Interviewer: The target is an ArsR family transcriptional regulator from a Marinimicrobia bacterium.

Target sequence: MTEDVKRSCVRSYVDHDKIQQLQMDLVLKDYEKLGETLSILSNPTRIKIIDCLSKTNELCVCDLADILEMDVSAISHQLRKLKDRGFVNKRRDGLTIYYRLSLDENCQKAFGFIESLFVGDLELNK

Starting minibinder: GEEERRARRRILKKILELAKKMSEKTQARLTHLFYAIRLGRGIAEAVRSLRRPQNEREREGIMELIRAIKEELELPEEVRRVADEVLRELEEQ

Co-folded model of the target and the binder:
Amino acid sequence: MTEDVKRSCVRSYVDHDKIQQLQMDLVLKDYEKLGETLSILSNPTRIKIIDCLSKTNELCVCDLADILEMDVSAISHQLRKLKDRGFVNKRRDGLTIYYRLSLDENCQKAFGFIESLFVGDLELNK
Amino acid sequence: GEEERRARRRILKKILELAKKMSEKTQARLTHLFYAIRLGRGIAEAVRSLRRPQNEREREGIMELIRAIKEELELPEEVRRVADEVLRELEEQ
């Protein structure tokens, strides 16, 4: 009662068992990790990079910059975001850094989600 | 249907386990194969990339993987032909 008034909310009944059950349900899922994944997928450049990398073994920053027709600095920035979240791995070969998709379970799930959203999209423009 | 989806999951799991044991170059190639099989396209190109293992252990693991793929998955004729070619090349190394 007093707590509800302080928060500017009013209710005639409190189902404590329902509230507790939902609190416990929330603890059982990693909503922070899901939010991070969705945040990474909210940028079309990062989606294009993931898609390109899914179709070959590895690409360097220059390859991706040429493919996407973007500045190397912009591509490098997006690759760092992907790497920091575990979506790509890098391999150094002399002066060249190559990137590939991660086999991490979260990357696999994110790729599956992208697949599910793209069914038929490109073919609709025909 | 369900039998083929189960077989695909088994193959994808084999790829994951194998990649952990391989050089970074071979991991990149196995990652390509993983997503190609998951997509159901680009498999022939991904299999071709596996013809140059870095050592004997990689060669043997890749050969075992390709044999499992041929046995357990229903492959298009072109993909099966490429898999046969790569196996032959690996056996001759």

Designer: Every structure and outcome here is a computed prediction, with no assay behind it.

Interviewer: The first step gives the binder leucine in place of Glu24, arginine in place of Lys25, phenylalanine in place of Tyr35 and asparagine in place of Leu39. Does it hold on any differently?

Designer: Yes, it is predicted to lose hold badly, with no reliable pose. All four sit on the binder's second helix. Originally, Glu24 and Lys25 rest against target Arg91, Tyr35 hydrogen-bonds to the backbone of target Ser102, and Leu39 meets target Phe111 and Glu115. Phenylalanine cannot make that bond, though no single mutation can be blamed.

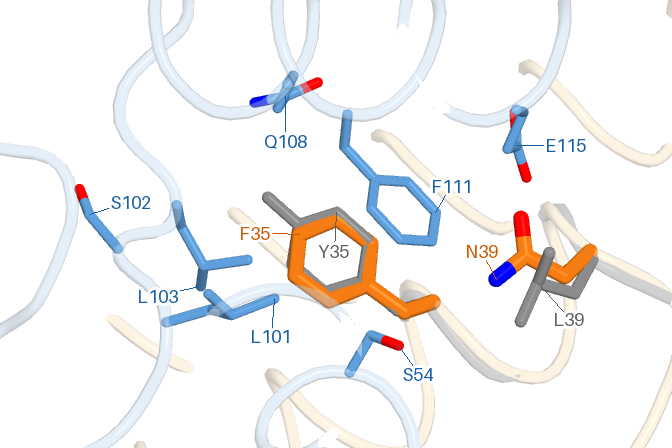
Phe35 and Asn39 overlaid on the parent's pose near target Ser102, Phe111 and Glu115, with old side chains gray, new ones orange and target residues blue. The close-ups each come from a single predicted structure, whose polar contacts are dashed; the discussion ignores those that don't recur across predictions.

Interviewer: Tighter or looser with arginine in place of Gln27, proline in place of Arg29, serine in place of Thr31 and arginine in place of Phe34?

Designer: Much looser in the prediction, which finds no dependable placement. Gln27 and Thr31 normally hydrogen-bond to target Arg100, and Phe34 lies against target Leu103. Arginine at 27 could repel Arg100, and proline could disrupt the helix.

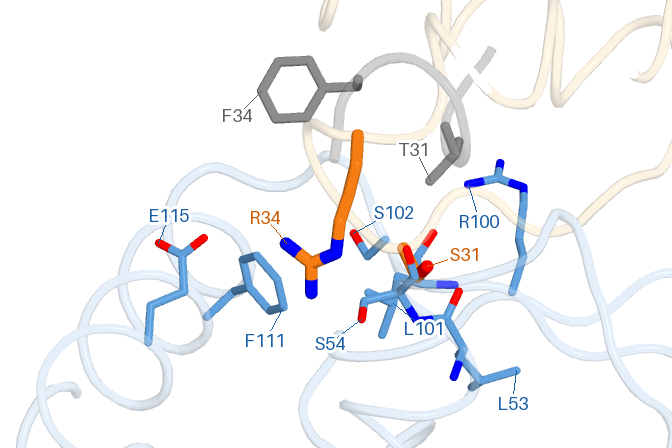
Ser31 and Arg34 overlaid on the parent's pose near target Arg100 and Leu101.

Interviewer: What is expected from isoleucine in place of Leu16, serine in place of Ala19, glutamine in place of Glu24 and glutamine in place of Arg38?

Designer: Binding is likely comparable, so the parent sequence stays. Ile16, on the first helix, only grazes target Leu103, as position 19 does throughout. Gln38 loses arginine's bond to the backbone of target Gln108. Gln24 gains a hydrogen bond to target Arg100 while Thr31 loses one, so the changes may offset.

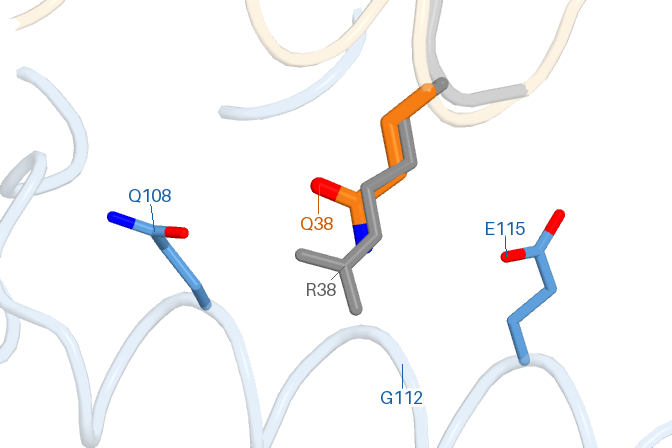
Gln38 with target Gln108, Gly112 and Glu115.

Interviewer: How is recognition altered by proline in place of Ala19, glutamine in place of Lys25, aspartate in place of Thr31 and glutamine in place of Phe34?

Designer: It is predicted to worsen sharply, leaving no trustworthy pose. Thr31 and Phe34 cover a greasy patch around target Leu103, which probably suits aspartate and glutamine poorly. Proline may also distort the first helix.

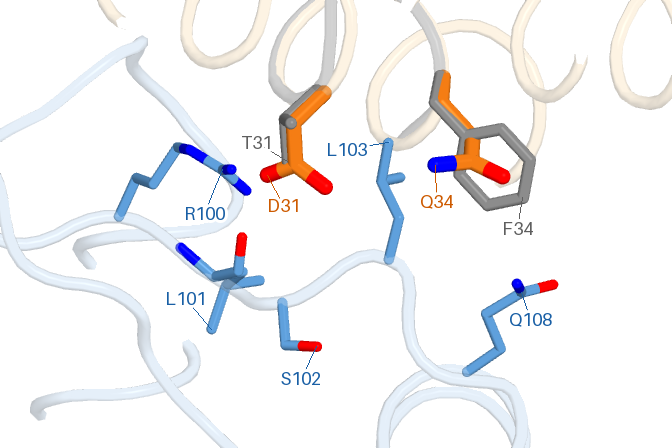
Asp31 and Gln34 overlaid on the parent's pose near target Leu101, Leu103 and Gln108.

Interviewer: Does the hold change with arginine in place of Ala28, leucine in place of His32, phenylalanine in place of Tyr35 and methionine in place of Leu39?

Designer: Yes, the modelled hold is far weaker, and the placement uncertain. His32 bonds to the backbone of target Lys55 and lies along target Thr56 and Asn57. Leucine's side chain cannot hydrogen-bond, and Tyr35's hydroxyl goes too.

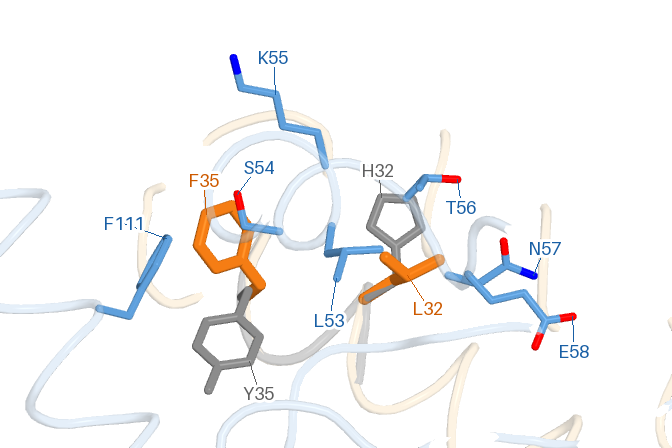
Phe35 and Leu32 overlaid on the parent's pose near target Lys55, Asn57 and Phe111.

Interviewer: Tighter or looser with lysine in place of Leu16 and leucine in place of His32?

Designer: Far looser, as computed, without a credible pose. The bond to target Lys55 is again impossible, and a charge replaces the leucine touching target Leu103. Either could matter.

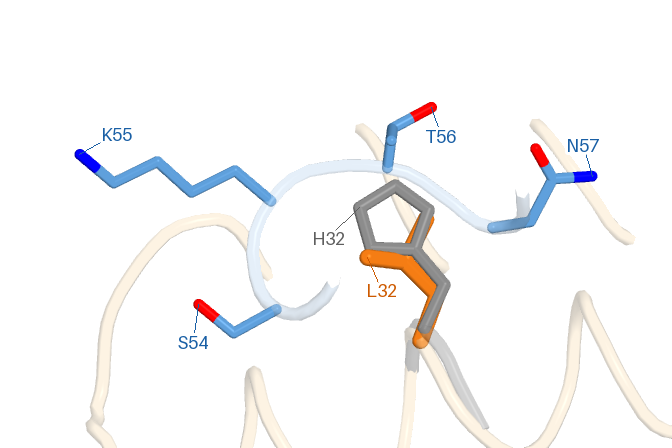
Leu32 with target Lys55, Thr56 and Asn57.

Interviewer: What is the outlook for tyrosine in place of Lys25 and leucine in place of Ala28?

Designer: Binding is likely much impaired, with no convincing arrangement. Ala28 fits against target Asn57 and Arg100. Both leucine and the earlier arginine may be too big there, although neither comes alone, and tyrosine also changes what faces target Arg91.

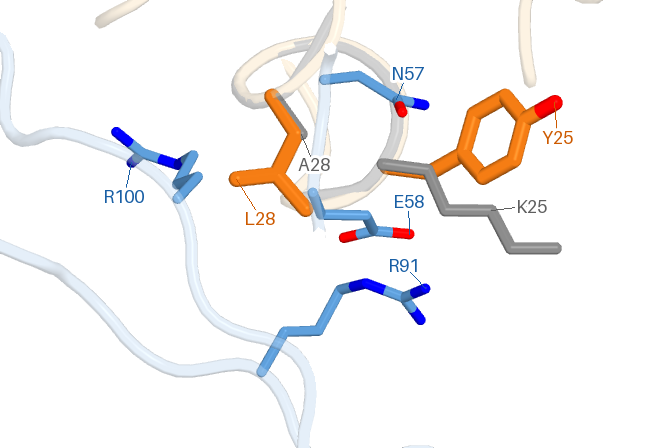
Leu28 and Tyr25 overlaid on the parent's pose near target Asn57, Arg91 and Arg100.

Interviewer: How does recognition respond to lysine in place of Arg38 and glycine in place of Arg41?

Designer: It is predicted to improve, and this becomes the parent sequence. Lys38 still touches target Gln108 but lacks the backbone bond, while loop position 41 has no steady contact either way. Tyr35 picks up target Leu103, Thr31 loses its bond to target Arg100, and Leu39 leaves target Phe111. These contacts don't explain the gain.

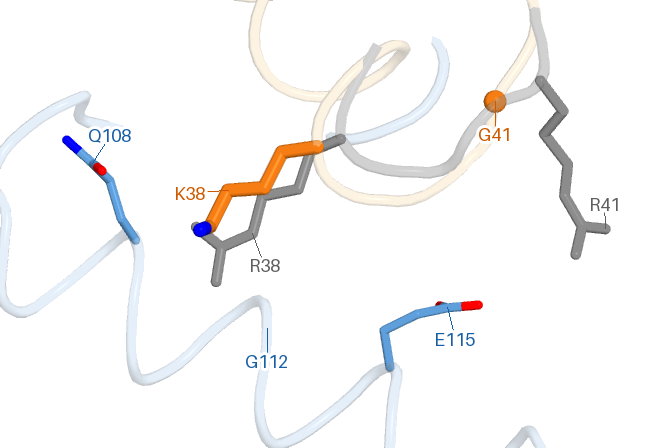
The Lys38 and Gly41 mutations, with target Gln108, Gly112 and Glu115.

Interviewer: Does it hold differently with tryptophan in place of His32 and arginine in place of Gly41?

Designer: Yes, it is expected to lose some hold. Trp32 keeps histidine's contacts, including the backbone bond. Arg41, however, settles close to target Lys55, where like charges may repel, and Lys25 slips off target Arg91.

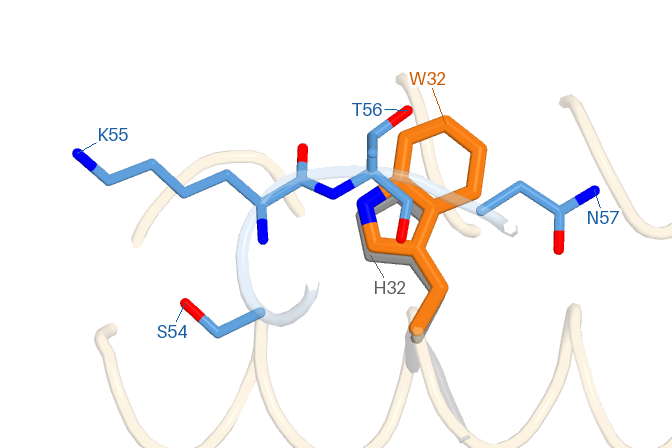
Trp32 with target Lys55, Thr56 and Asn57.

Interviewer: Tighter or looser with leucine in place of Lys38 and glutamine in place of Leu39?

Designer: Much looser by prediction, with no settled pose. These positions meet target Gln108 and Glu115, respectively. Removing a positive charge near that glutamate might hurt, but the mutations aren't separated.

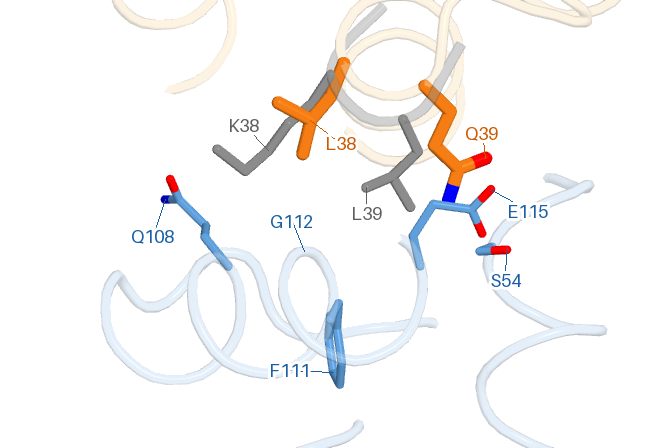
Gln39 and Leu38 overlaid on the parent's pose near target Gln108 and Glu115.

Interviewer: What do you expect from phenylalanine in place of Tyr35 and histidine in place of Ser49?

Designer: Binding is likely severely impaired. The ring still lies against target Leu101, Leu103 and Phe111, but its bond to the Ser102 backbone is gone. His49, on the third helix, only brushes target Asn57. The missing hydroxyl is the natural suspect, though histidine may contribute.

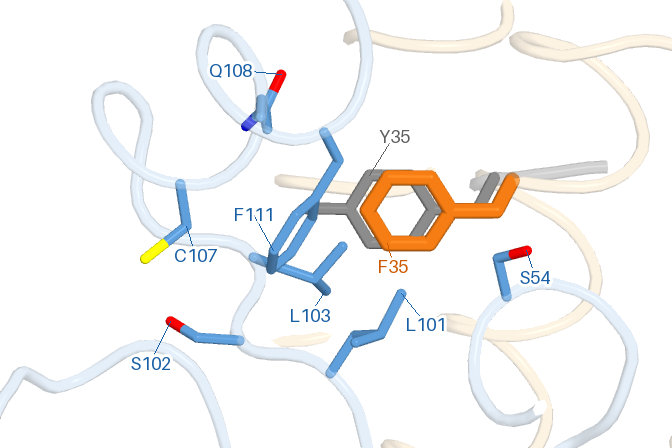
Phe35 with target Leu101, Ser102, Leu103 and Phe111.

Interviewer: How does recognition fare with glutamate in place of Leu39 and lysine in place of Ser49?

Designer: It is computed to worsen greatly, and no reliable complex emerges. Glu39 would face target Glu115, plausibly repelling it. Ser49 has no steady target contact to lose.

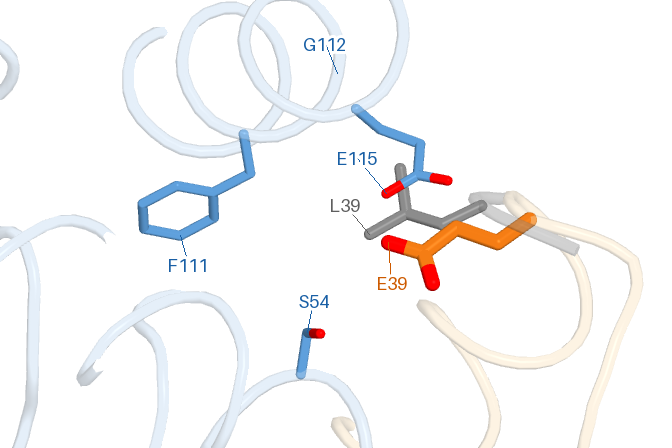
Glu39 overlaid on the parent's pose near target Phe111 and Glu115.

Interviewer: Does the hold change with glutamine in place of Glu24 and aspartate in place of Ser49?

Designer: Yes, the predicted hold falls steeply, with the pose in doubt. In this parent sequence, Glu24 forms a salt bridge with target Arg100, which glutamine cannot. Yet Gln24 is tolerated in the third step, so Asp49 or the different background may be responsible.

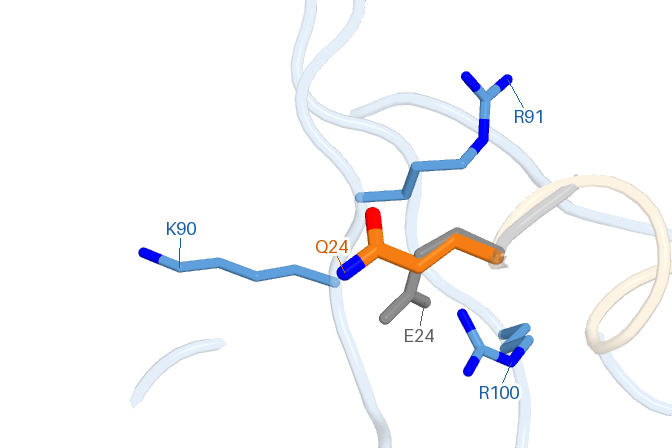
Gln24 overlaid on the parent's pose near target Arg91 and Arg100.

Interviewer: Tighter or looser with methionine in place of Ala19, valine in place of Thr31, tyrosine in place of Phe34 and leucine in place of Ser49?

Designer: Far looser in the model, which cannot place it dependably. The first three all border target Leu103, so altered shapes might spoil the fit. Position 49 changes too, and the cause stays unresolved.

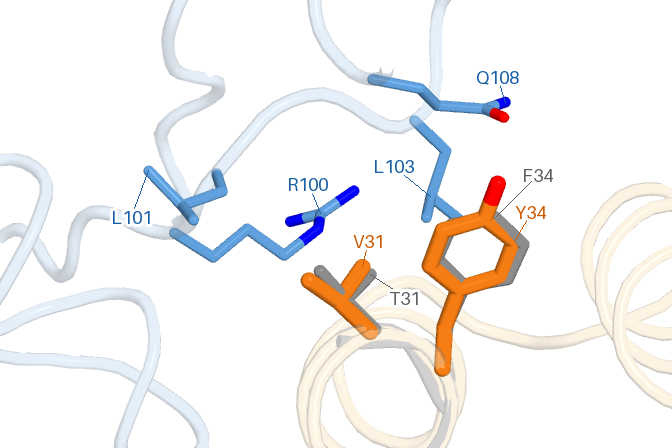
Tyr34 and Val31 overlaid on the parent's pose near target Leu101, Leu103 and Gln108.

Interviewer: What is the expected result of glutamate in place of Gln27 and leucine in place of Lys38?

Designer: Binding is likely much impaired. Glu27 trades a hydrogen bond for a salt bridge with target Arg100, but Leu38 scarcely reaches target Gln108, and Tyr35 loses target Leu103. Both variants with Leu38 fare badly, suggesting that position prefers a long, polar side chain.

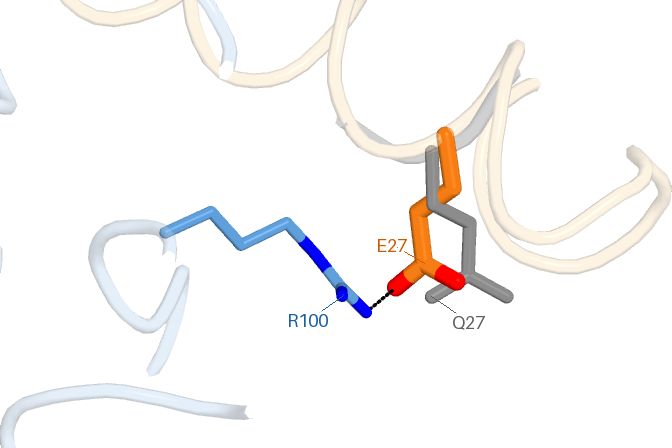
Glu27 with target Arg100.

Interviewer: How is recognition affected by glutamate in place of Arg9, arginine in place of Leu16, glutamate in place of Lys20 and serine in place of Ala36?

Designer: It is predicted to worsen. Only position 16 steadily touches the target, where arginine keeps the contact with Leu103 and adds a bond to its backbone. Tyr35 loses that leucine, while Leu39 regains target Phe111. The contacts offer no clear explanation.

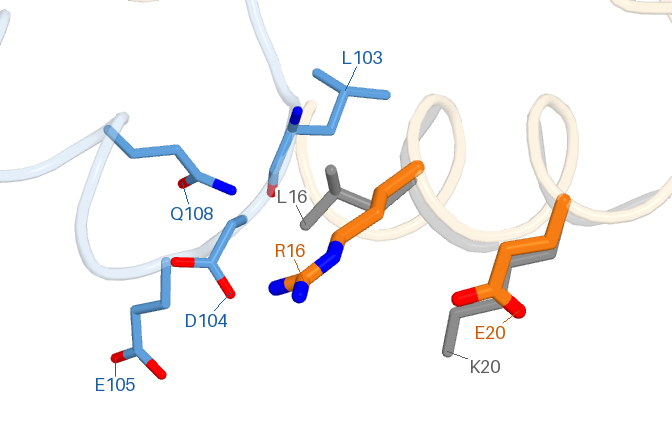
Arg16 and Glu20 with target Leu103, Asp104 and Glu105.

Interviewer: Does it hold differently with glutamate in place of Arg9, tryptophan in place of His32, arginine in place of Leu39 and arginine in place of Gly41?

Designer: Yes, it is predicted to hold better, and becomes the parent sequence. Where Leu39 merely touches target Glu115, Arg39 forms salt bridges with target Asp51 and Glu115, hydrogen-bonds to Ser54, and lies against Lys55 and Phe111. Trp32 keeps its backbone bond, and Arg41 now only grazes target Glu123. Since Trp32 and Arg41 together do worse earlier, and Glu9 makes no steady contact, Arg39 is the likeliest contributor, though it is never tested alone.

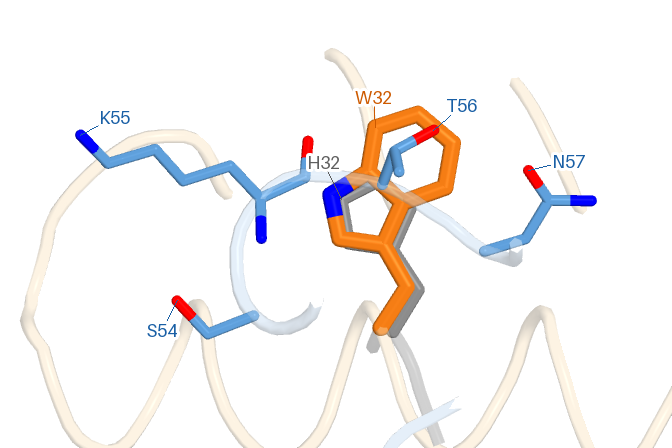
Trp32 with target Ser54, Lys55, Thr56 and Asn57.

Interviewer: Tighter or looser with tryptophan in place of Lys25 and valine in place of Tyr35?

Designer: Much looser, according to the prediction, with no secure pose. Valine has neither the ring that meets target Leu101 and Phe111 nor the hydroxyl for the Ser102 backbone. Tryptophan may also crowd target Arg91.

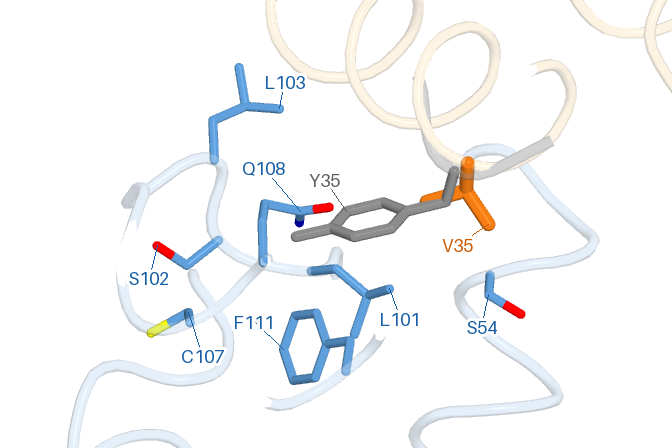
Val35 with target Leu101, Ser102 and Phe111.

Interviewer: Which design comes out best overall?

Designer: The one from step seventeen, predicted to bind far better than the start through a confidently modelled interface. It carries Glu9, Trp32, Lys38 and Arg39, with Arg41 restored.

Final sequence: GEEERRARERILKKILELAKKMSEKTQARLTWLFYAIKRGRGIAEAVRSLRRPQNEREREGIMELIRAIKEELELPEEVRRVADEVLRELEEQ

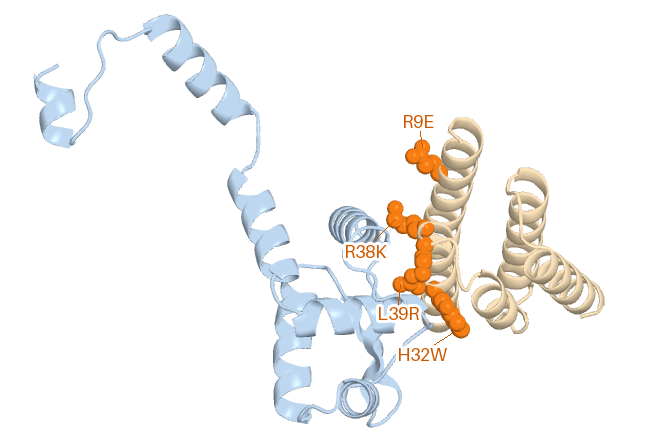
The final complex, with the target pale blue, the binder pale orange and side chains differing from the start as orange spheres.

Interviewer: What does this target want from a binder?

Designer: The predictions favor an interface carried by the second helix. They favor arginine at 39 between target Asp51 and Glu115, tyrosine at 35 reaching the target's Ser102 backbone, and a hydrogen-bonding ring at 32 for its Lys55 backbone. Leu16, Thr31 and Phe34 cover target Leu103, Glu24, Lys25 and Gln27 meet target Arg91 and Arg100, position 28 stays small, and lysine suits 38.

They disfavor losing Tyr35's hydroxyl, leucine at 32 or 38, bulk at 28, acid at 39, helix prolines and replacing Ser49. Every step combines mutations, so each of these preferences remains an inference.